A nanobody against a DUF2711 family protein: changes at the interface, round by round

A tryptophan is the most distinctive residue of this site. It sits in a loop near the start of the target, a DUF2711 family protein from Bacillaceae, with acidic residues close by in sequence, and several side chains of the starting nanobody gather on it. Everything here is computed: the structures are models, the binding outcomes are inferred from them, and nothing has been measured.

Target sequence: MKKQIKQKGESLMLDYIWLDDNSPILDQLPHNFTSAAILLHPFVQMPMGWGQNKRENEHIYPTDEEILKYGKPVSWDAIINKSKLSTYEELAVALKTSIAALRREYAREDLADKLKSSMESDLYYLDEDFPTVFLVNDLLNLLSSKGAKKLSYSDPILDKRGNIELKNLNALGVSELSLKEVMITDENMDFSFMNVYDSFITIIMAKGNDINNIVSSINLEAIVCSKNTYINWYSKA
Starting nanobody sequence: QVQLQESGGGLVQAGGSLRLSCAASGSVTSNDIMGWYRQAPGKQREFVAISRGRQTRYAGSVKGRFTISRDNAKNTVYLQMNSLEPEDTAVYYCNVRVGDDSYWGQGTQVTVSA

Predicted starting complex, target first:
């Protein structure tokens, strides 16, 4: 059922939510969050020739600093339009297949191959766990625009929790708060986001029906959760 | 209170396999987190694998080689370690989290020789 808010130490904190596929996402959220969306992590386009300019022994995948400075986000819609994939669901299965994150009976190597064939020079895959740094930047700016000054965070892998002032956190620093997965919540518990292991997505949640306004106002590529939206949203089963 | 008993460590040649076990006493359910961490000499303790219900998580360095599993009837979590490398040499610690409480085993040594 919905996760209860626990008081830990000197302040209220929300633990990371281990979303399962037995009930809709909305039924698994803390009581104060009544709307949510699945944010699709963007791919990264680096400038033409960026990979060719790297020396043989240099790291090929761009760092978050390089992505922020020189890169551009590429939406799932744009990837679908340039590939033989047809839907967000197919792209999700292609991505998860490419990292062996689906059991054999659900894996689709044909879809993964279609995606791989569409990956032109200097176009890079998104991270399976952490949101692409552009999305992190958008989420931190959103929190700031809503007047947040203090955030709490929860890492379920390291069992690590804490608070941080938003002024001391930038998009490059968010990955330092956790190993793979983190839930970040503003001090008033109006808004929270958490990335999901091996899923290429981030869940955002908010009080009331605020998610629709959030998604449209900052142009996030998202699937707004309904009463029937599950964490395995890409599956027909 | 939860008490943990680890076993299965030892010395193995590179490329070999070991299976670690950690039996938990007390009230532990499938929704409680059970997992494995390791610490090599001079290094910080690092995440290896965790399990909660049907969900598992792996460190990138062991993904595809190690498999976490659990027997809920015995309150036991396992770590099957295949294709072992000298870099896997460490003390392996079992961890169980029940609510806000976290319990650690005493550790079992795994040594992988070249």
């Amino acid at each position: 059922m919905k996760k209860q808010i626990k008081q830990k130490g000197e302040s209220l904190m929300l633990d990371y939510i281990w979303l399962d596929d037995n009930s809709p996402i909305l039924d698994q959220l803390p009581h104060n969050f009544t709307s949510a969306a699945i944010l699709l992590h963007p791919f990264v386009q680096m400038p033409m020739g960026w990979g060719q300019n790297k020396r043989e022994n240099e790291h090929i995948y761009p760092t978050d600093e390089e992505i922020l400075k020189y890169g551009k986000p590429v939406s799932w819609d744009a990837i679908i339009n340039k590939s033989k994939l047809s839907t967000y669901e197919e792209l999700a299965v292609a991505l998860k297949t490419s990292i062996a994150a689906l059991r054999r009976e659900y894996a689709r190597e044909d879809l993964a191959d279609k995606l791989k064939s569409s990956m032109e020079s200097d176009l890079y895959y998104l991270d399976e766990d952490f949101p692409t740094v552009f999305l992190v930047n958008d989420l931190l700016n959103l929190l700031s625009s809503k007047g947040a000054k203090k955030l709490s965070y929860s890492d379920p892998i390291l069992d690590k929790r804490g608070n941080i002032e938003l002024k001391n956190l930038n998009a490059l620093g968010v990955s330092e708060l956790s190993l793979k997965e983190v839930m970040i919540t503003d001090e008033n518990m109006d808004f929270s986001f958490m990335n999901v292991y091996d899923s290429f997505i981030t869940i955002i949640m908010a009080k009331g029906n605020d998610i629709n306004n959030i998604v449209s106002s900052i142009n996030l590529e998202a699937i707004v959760c309904s009463k029937n939206t599950y964490i395995n949203w890409y599956s027909k089963a | 209170q939860v008490q943990l008993q680890e076993s299965g460590g030892g010395l193995v040649q590179a490329g070999g396999s070991l299976r670690l076990s950690c039996a938990a006493s007390g009230s532990v359910t499938s929704n409680d987190i059970m997992g494995w961490y390791r610490q090599a000499p001079g290094k910080q303790r690092e995440f290896v694998a965790i399990s909660r219900g049907r969900q598992t998580r792996y460190a990138g360095s062991v993904k595809g080689r190690f498999t976490i599993s659990r027997d809920n009837a015995k309150n036991t979590v396992y770590l099957q370690m295949n294709s072992l490398e000298p870099e896997d040499t460490a003390v392996y610690y079992c961890n169980v989290r029940v609510g806000d409480d976290s319990y650690w085993g005493q550790g079992t040594q795994v040594t992988v020789s070249a």

Both chains are numbered sequentially from their first residue, so binder positions do not follow an antibody numbering scheme.

The tryptophan is Trp18 of the target. In the starting model, binder residues Ile33 (CDR1) and Ile50, Arg52, Gln55 and Arg57 (all CDR2) pack against it. Arg57 also forms a salt bridge with target Glu181, and Arg54 forms one with target Asp21. Nearby, the backbone of binder Tyr58 hydrogen-bonds to target Tyr197. The framework contributes too: Tyr37 hydrogen-bonds to the backbone of target Ile157, Phe47 packs on Ile157 and Leu179, and Lys63 pairs with Asp198. In CDR3, the side chain of Arg97 hydrogen-bonds to the backbone of target Pro156 and Ile157 and lies against Asp159, while Asp100 forms a salt bridge with Lys8. This design is the first incumbent.

The first round makes one change, Asp100Asn, in CDR3. The aspartate pairs with target Lys8, though it also sits near target Asp15, a like charge. With Asp100Asn, the binder is expected to bind much less tightly, and the incumbent stays. The model gives no dependable placement for Asn100, so its contacts cannot be read. Asparagine is close to aspartate in size but carries no charge, so the likely cause is the lost salt bridge to Lys8.

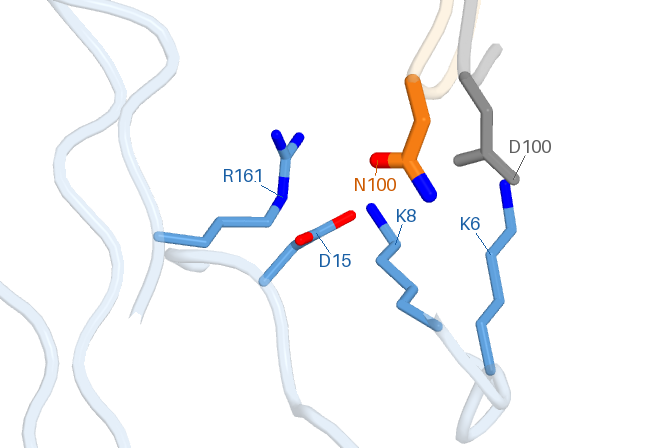
Close-up of Asp100Asn laid onto the earlier design's pose, with the old side chain in gray, the new one in orange and target residues Lys6, Lys8, Asp15 and Arg161 in blue. Only one of the repeated predictions is pictured each time, with dashes for its possible hydrogen bonds; only those that persist from model to model count as bonds in the text.

The second round turns to CDR2 with Arg54Trp. Arg54 forms a salt bridge with target Asp21 and a hydrogen bond with Asn22. Despite the Arg54Trp change, the interaction is predicted to be essentially undisturbed, and the incumbent is kept. Trp54 now packs on target Asp20 and Asp21. The new surface contact may make up for the lost charge pairing, which suggests that this salt bridge is not indispensable.

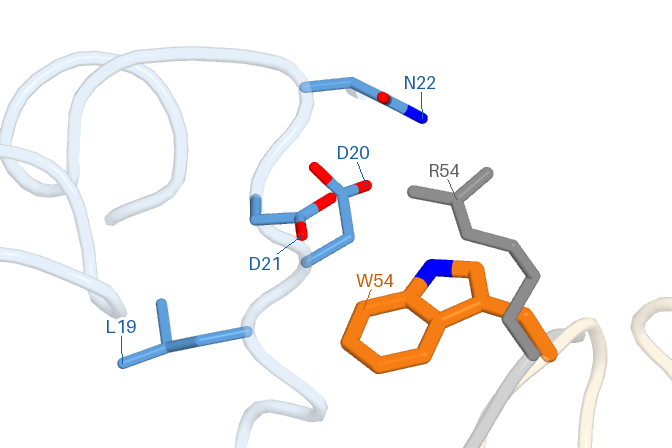
Close-up of Arg54Trp, with target residues Leu19, Asp20, Asp21 and Asn22.

The third round combines four changes: Ile50Val and Ala59Arg in CDR2, and Gly99Thr and Ser102Asp in CDR3. Ile50 packs on target Trp18 and Ile157. Ala59 only grazes Lys180, Ser102 only grazes Asp159, and Gly99 has no lasting contact. The combined variant is likely to bind the target far less avidly than the running best, so none of the four is carried forward. No reliable pose emerges. One plausible reason is electrostatic, since Arg59 would bring positive charge towards Lys180 and Asp102 negative charge towards Asp159, but the round cannot say which change does the harm.

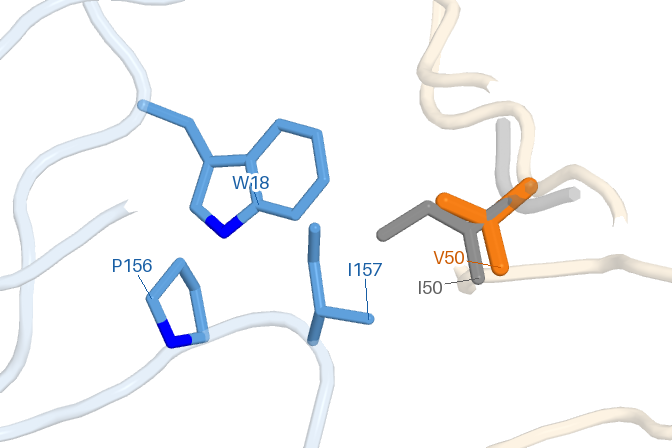
Close-up of Ile50Val, with target residues Trp18, Pro156 and Ile157.

Next comes Arg52Leu, alone. Arg52 is one of the CDR2 residues resting on target Trp18. With Arg52Leu, the binder is expected to bind far less tightly, and the incumbent remains. The position of Leu52 cannot be trusted, so there are no new contacts to describe. Leucine could still offer a greasy surface to a tryptophan, but it has no positive charge, and that is probably what is missed beside such an acidic stretch of the target.

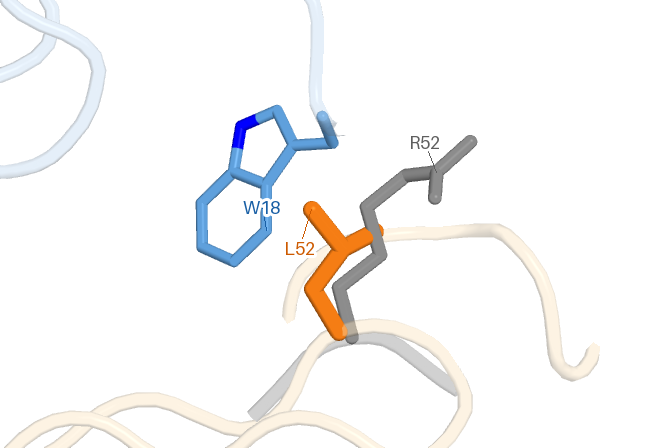
Close-up of Arg52Leu laid onto the earlier design's pose, with target residue Trp18.

The fifth round returns to that position with Arg52Lys, accompanied by Thr56Ile in CDR2 and Val98Ile and Asp101Glu in CDR3. Arg52 packs on Trp18, Thr56 makes slight contact with target Tyr197, and the two CDR3 residues have no steady partner. With these four changes, the interaction is predicted to be undisturbed, and the incumbent stands. Lys52 still packs on Trp18 and Ile56 still brushes Tyr197. The simplest reading is that each replacement keeps the general character of its site, including the positive charge at 52.

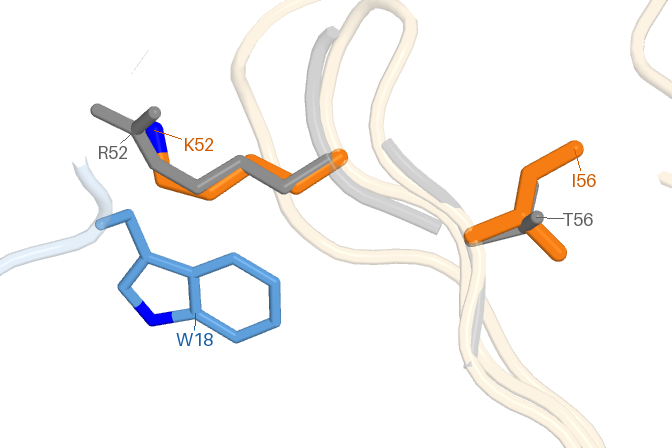
Close-up of Arg52Lys and Thr56Ile, with target residue Trp18.

Arg52Lys appears again in the sixth round, now with Gln55Asn, Arg97Glu and Asp100Arg. Gln55 packs on Trp18 and its side chain hydrogen-bonds to the backbone of target Leu19. Arg97 holds the backbone of Pro156 and Ile157 and lies against Asp159, and Asp100 pairs with Lys8. This variant is likely to bind the target much less avidly than the running best, which is retained. The model offers no trustworthy pose. Arg97Glu is a reasonable suspect, because it puts a negative charge where the target already has Asp159, but it is not tested alone.

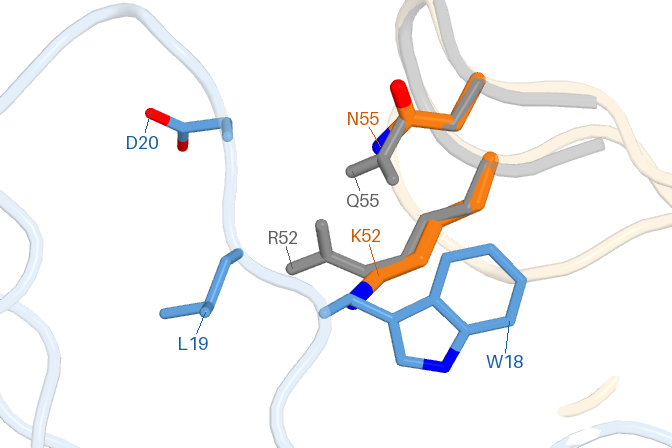
Close-up of Arg52Lys and Gln55Asn laid onto the earlier design's pose, with target residues Trp18, Leu19 and Asp20.

The seventh round changes CDR1 alone, with Ile33Val. Ile33 packs on target Trp18. With Ile33Val, the binder is expected to bind more tightly, and the design carrying Val33 becomes the incumbent. Val33 packs on Trp18 just as isoleucine did. Valine is slightly smaller and may fit better there, but the listed contacts do not change, so they do not explain the gain.

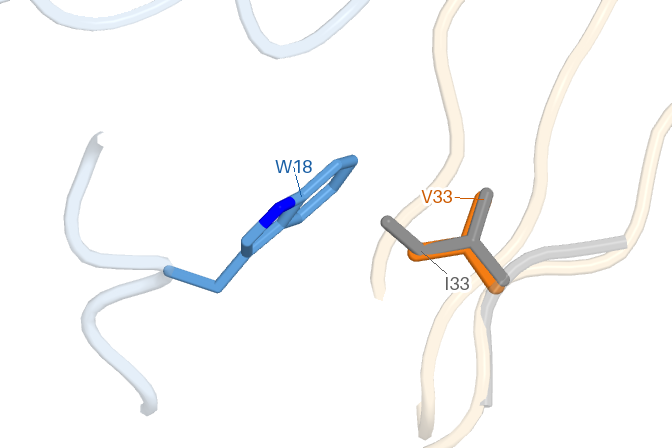
Close-up of Ile33Val, with target residue Trp18.

Arg52Lys is now tried by itself on the new incumbent, where Arg52 still packs on Trp18. With this change, the interaction is predicted to be neither reinforced nor undermined, and the incumbent keeps Arg52. Lys52 rests on Trp18 as well. Both side chains are long and positively charged, which probably makes them interchangeable here.

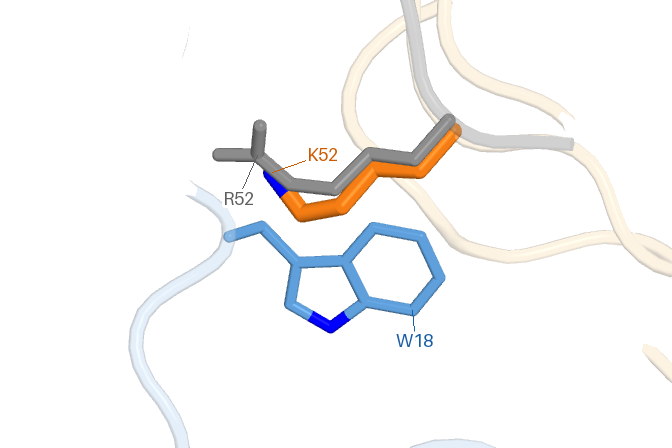
Close-up of Arg52Lys, with target residue Trp18.

The ninth round is Gly99Asp in CDR3, at a glycine with no steady contact to the target. The Gly99Asp variant is likely to bind the target about as well as the running best, so the incumbent is unchanged. Asp99 just reaches target Lys6. Opposite charges should attract, but a contact this slight probably adds little.

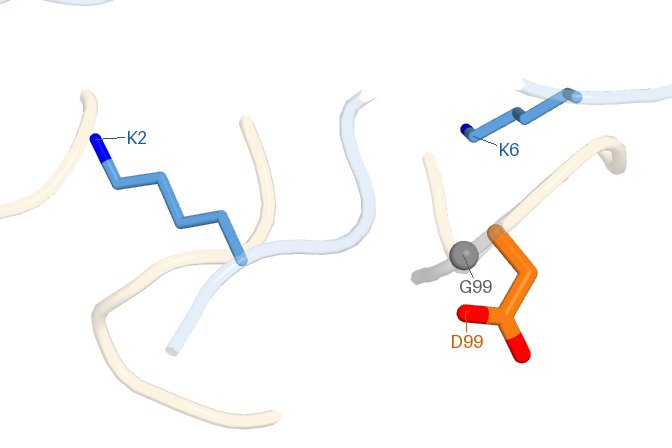
Close-up of Gly99Asp, with target residues Lys2 and Lys6.

The tenth round combines Val33Ala, Arg52Lys, Tyr58Arg and Arg97His. Val33 and Arg52 pack on Trp18, the backbone of Tyr58 hydrogen-bonds to Tyr197, and Arg97 engages Pro156, Ile157 and Asp159. With these changes, the binder is expected to bind about as tightly as before, and none is adopted. The pose shifts, however. Ala33 now only skims target Ile157 and Leu158, Lys52 moves to Pro156 and Ile157 and pairs with Asp159, and His97 packs on Leu158. Arg58 keeps the hydrogen bond to Tyr197, as expected of a bond made by the binder's backbone. Elsewhere, Ile50 leaves Trp18 for Leu179, Tyr37 and Phe47 lose their contacts with Ile157, and Lys63 gains Glu128 and Asp129. The new contacts seem to offset the lost ones, so this round says little about any one residue in the original pose.

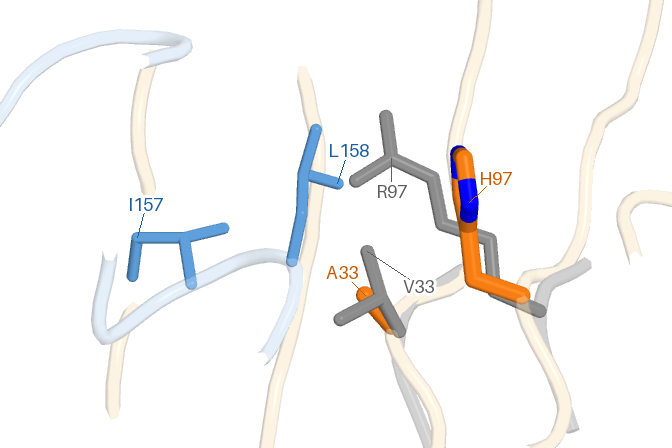
Close-up of Arg97His and Val33Ala, with the old binder laid onto the new pose and target residues Ile157 and Leu158.

The eleventh round makes Arg52Lys, Arg54Ser, Gln55Asn and Asp100Arg together. In the incumbent, Arg52 and Gln55 pack on Trp18, Gln55 also reaches the backbone of Leu19, and Arg54 holds Asp21 and Asn22. Asp100 pairs with target Lys6 and Lys8 while sitting close to Asp15. With this set of changes, the interaction is predicted to be reinforced, and all four are carried forward alongside Val33. Lys52 and Asn55 stay on Trp18, and Ser54 makes only light contact with Asp20 and Asp21. Arg100 forms a salt bridge with Asp15, hydrogen-bonds to the backbone of Met13 and packs on target Arg161, despite the like charge. Turning a repulsion from Asp15 into an attraction is an appealing explanation, but the four changes are not separated.

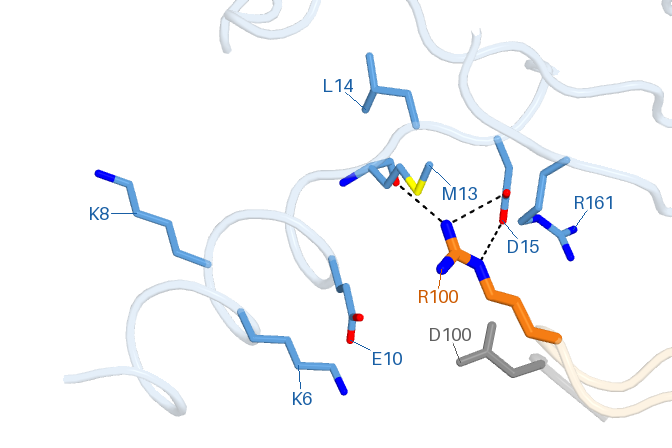
Close-up of Asp100Arg, with target residues Lys6, Lys8, Glu10, Met13, Leu14, Asp15 and Arg161.

Ser54Ile follows on its own. Ser54 lies lightly against target Asp20 and Asp21. The Ser54Ile variant is likely to bind the target far less avidly than the running best, and Ser54 stays. No dependable pose is available. Isoleucine cannot offer a polar group to the two aspartates, yet Trp54 was tolerated in the starting design, so greasiness alone does not account for the result.

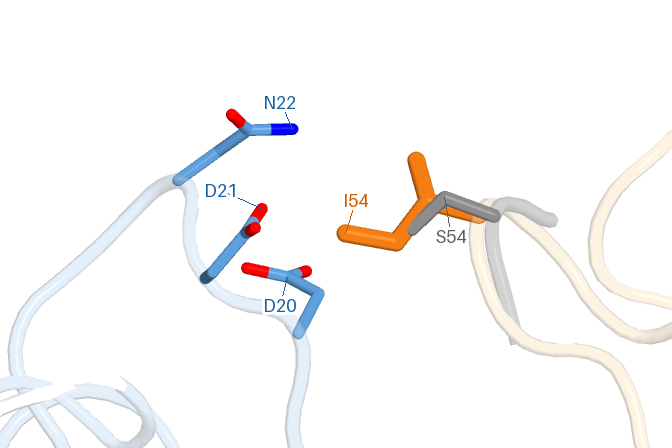
Close-up of Ser54Ile laid onto the earlier design's pose, with target residues Asp20, Asp21 and Asn22.

The thirteenth round joins Ser54Arg, Tyr58Phe, Arg97Val and Arg100Leu. Arg97 holds the backbone of Pro156 and Ile157 and now pairs with Asp159, Arg100 pairs with Asp15, and Tyr58 contacts Tyr197 through its backbone. With these changes, the binder is expected to bind far less tightly, and the incumbent is untouched. The predicted pose is too uncertain to read. Two arginines that face acids become uncharged, which probably matters most, though their shares cannot be divided.

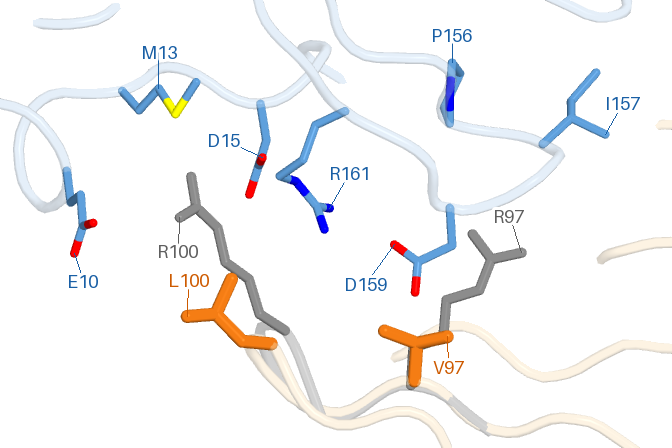
Close-up of Arg100Leu and Arg97Val laid onto the earlier design's pose, with target residues Glu10, Met13, Asp15, Pro156, Ile157, Asp159 and Arg161.

The next round stays in CDR2 with Lys52Arg, Thr56Val, Arg57Tyr and Tyr58Val. Lys52 packs on Trp18, Thr56 skims Tyr197, and Arg57 touches Trp18 and Tyr197 while pairing with Glu181. Due to these changes, the interaction is predicted to be severely undermined, and none is kept. Again, no contacts can be assigned. Arg57Tyr is the likeliest cause, since tyrosine could still stack on an aromatic ring but could not replace the salt bridge to Glu181.

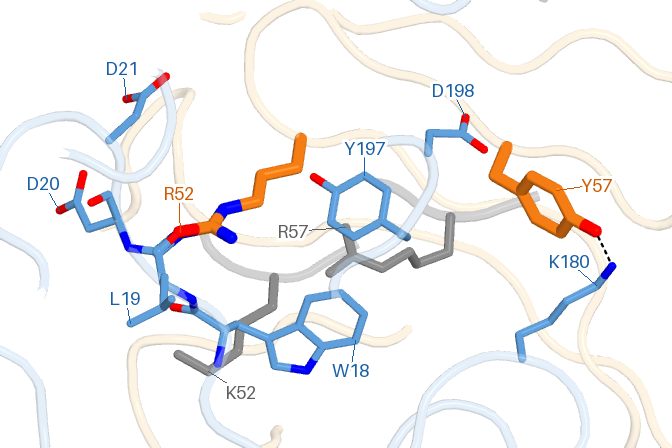
Close-up of Arg57Tyr and Lys52Arg, with target residues Trp18, Leu19, Asp20, Asp21, Lys180, Tyr197 and Asp198.

Another set follows: Val33Ala, Ile50Leu, Arg57Ile and Arg100Lys. Val33 and Ile50 pack on Trp18, Ile50 also touches Ile157, Arg57 pairs with Glu181, and Arg100 pairs with Asp15. This variant is likely to bind the target far less avidly than the running best, which holds its place. The model does not settle on a credible arrangement. Arg57Ile removes the charge facing Glu181 and may be the main fault, but the other three changes cannot be cleared.

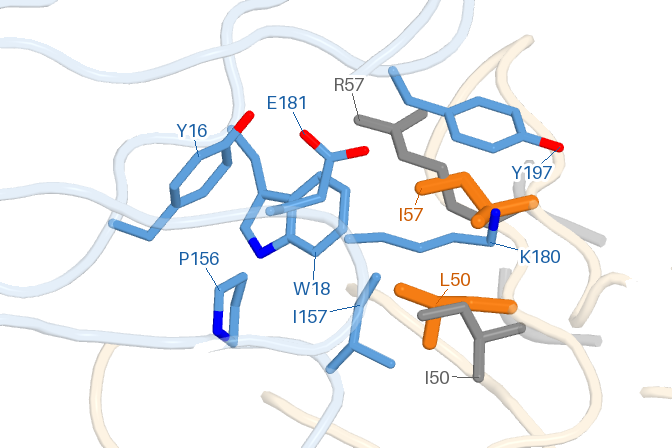
Close-up of Arg57Ile and Ile50Leu, with target residues Tyr16, Trp18, Pro156, Ile157, Lys180, Glu181 and Tyr197.

The sixteenth round brings Lys52Tyr, Asn55Val, Arg57Val and Ala59Gln. Lys52, Asn55 and Arg57 all pack on Trp18, Arg57 also holds Glu181, and Ala59 barely meets Lys180. With these changes, the binder is expected to bind much less tightly, and the incumbent stays. No pose is firm enough to interpret. Two positive charges disappear from an acidic neighbourhood, which is a sufficient reason, if not a proven one.

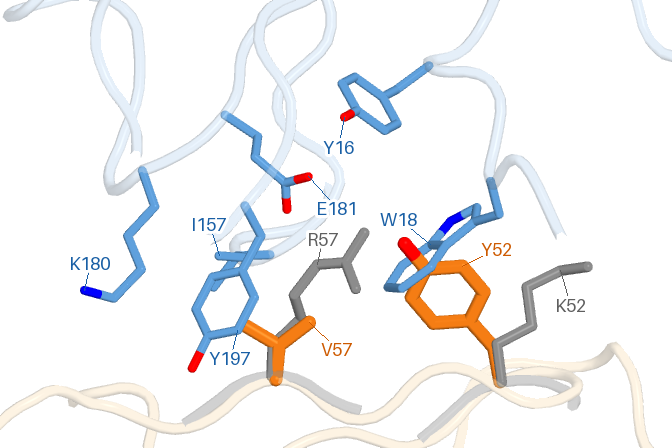
Close-up of Arg57Val and Lys52Tyr laid onto the earlier design's pose, with target residues Tyr16, Trp18, Ile157, Lys180, Glu181 and Tyr197.

The best design overall is therefore the one from the eleventh round, which carries Ile33Val, Arg52Lys, Arg54Ser, Gln55Asn and Asp100Arg. It is predicted to bind far better than the starting nanobody.

Final nanobody sequence: QVQLQESGGGLVQAGGSLRLSCAASGSVTSNDVMGWYRQAPGKQREFVAISKGSNTRYAGSVKGRFTISRDNAKNTVYLQMNSLEPEDTAVYYCNVRVGRDSYWGQGTQVTVSA

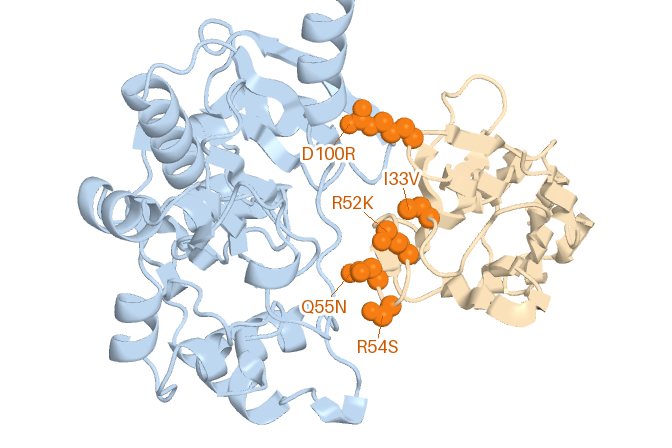
The whole final complex, with the target in pale blue, the binder in pale orange and the side chains that differ from the start shown as orange spheres.

Taken together, the predictions favor a binder that surrounds target Trp18 and places positive charge opposite the acids around it. Position 33 suits a small branched aliphatic residue, with valine preferred to isoleucine. Position 52 wants a long, positively charged side chain: lysine and arginine are equivalent when exchanged alone, and leucine is strongly disfavored. Position 57 appears to need its arginine, which joins Trp18 to Glu181, since every set that replaced it fared far worse, though never in isolation. Arg97 is also best kept in this pose; histidine was tolerated only as the binder shifted. Position 100 should carry a charge with a partner: aspartate can use Lys8, arginine can use Asp15, and neutral asparagine does poorly. Position 54 is harder to read, as arginine and tryptophan performed alike in the starting design, serine belongs to the best one, and isoleucine is strongly disfavored there. Ile50 is safest left alone, although its replacements were only tested in company. Above all, the predictions advise against trading the charged residues that face Trp18, Glu181 and Asp15 for uncharged ones.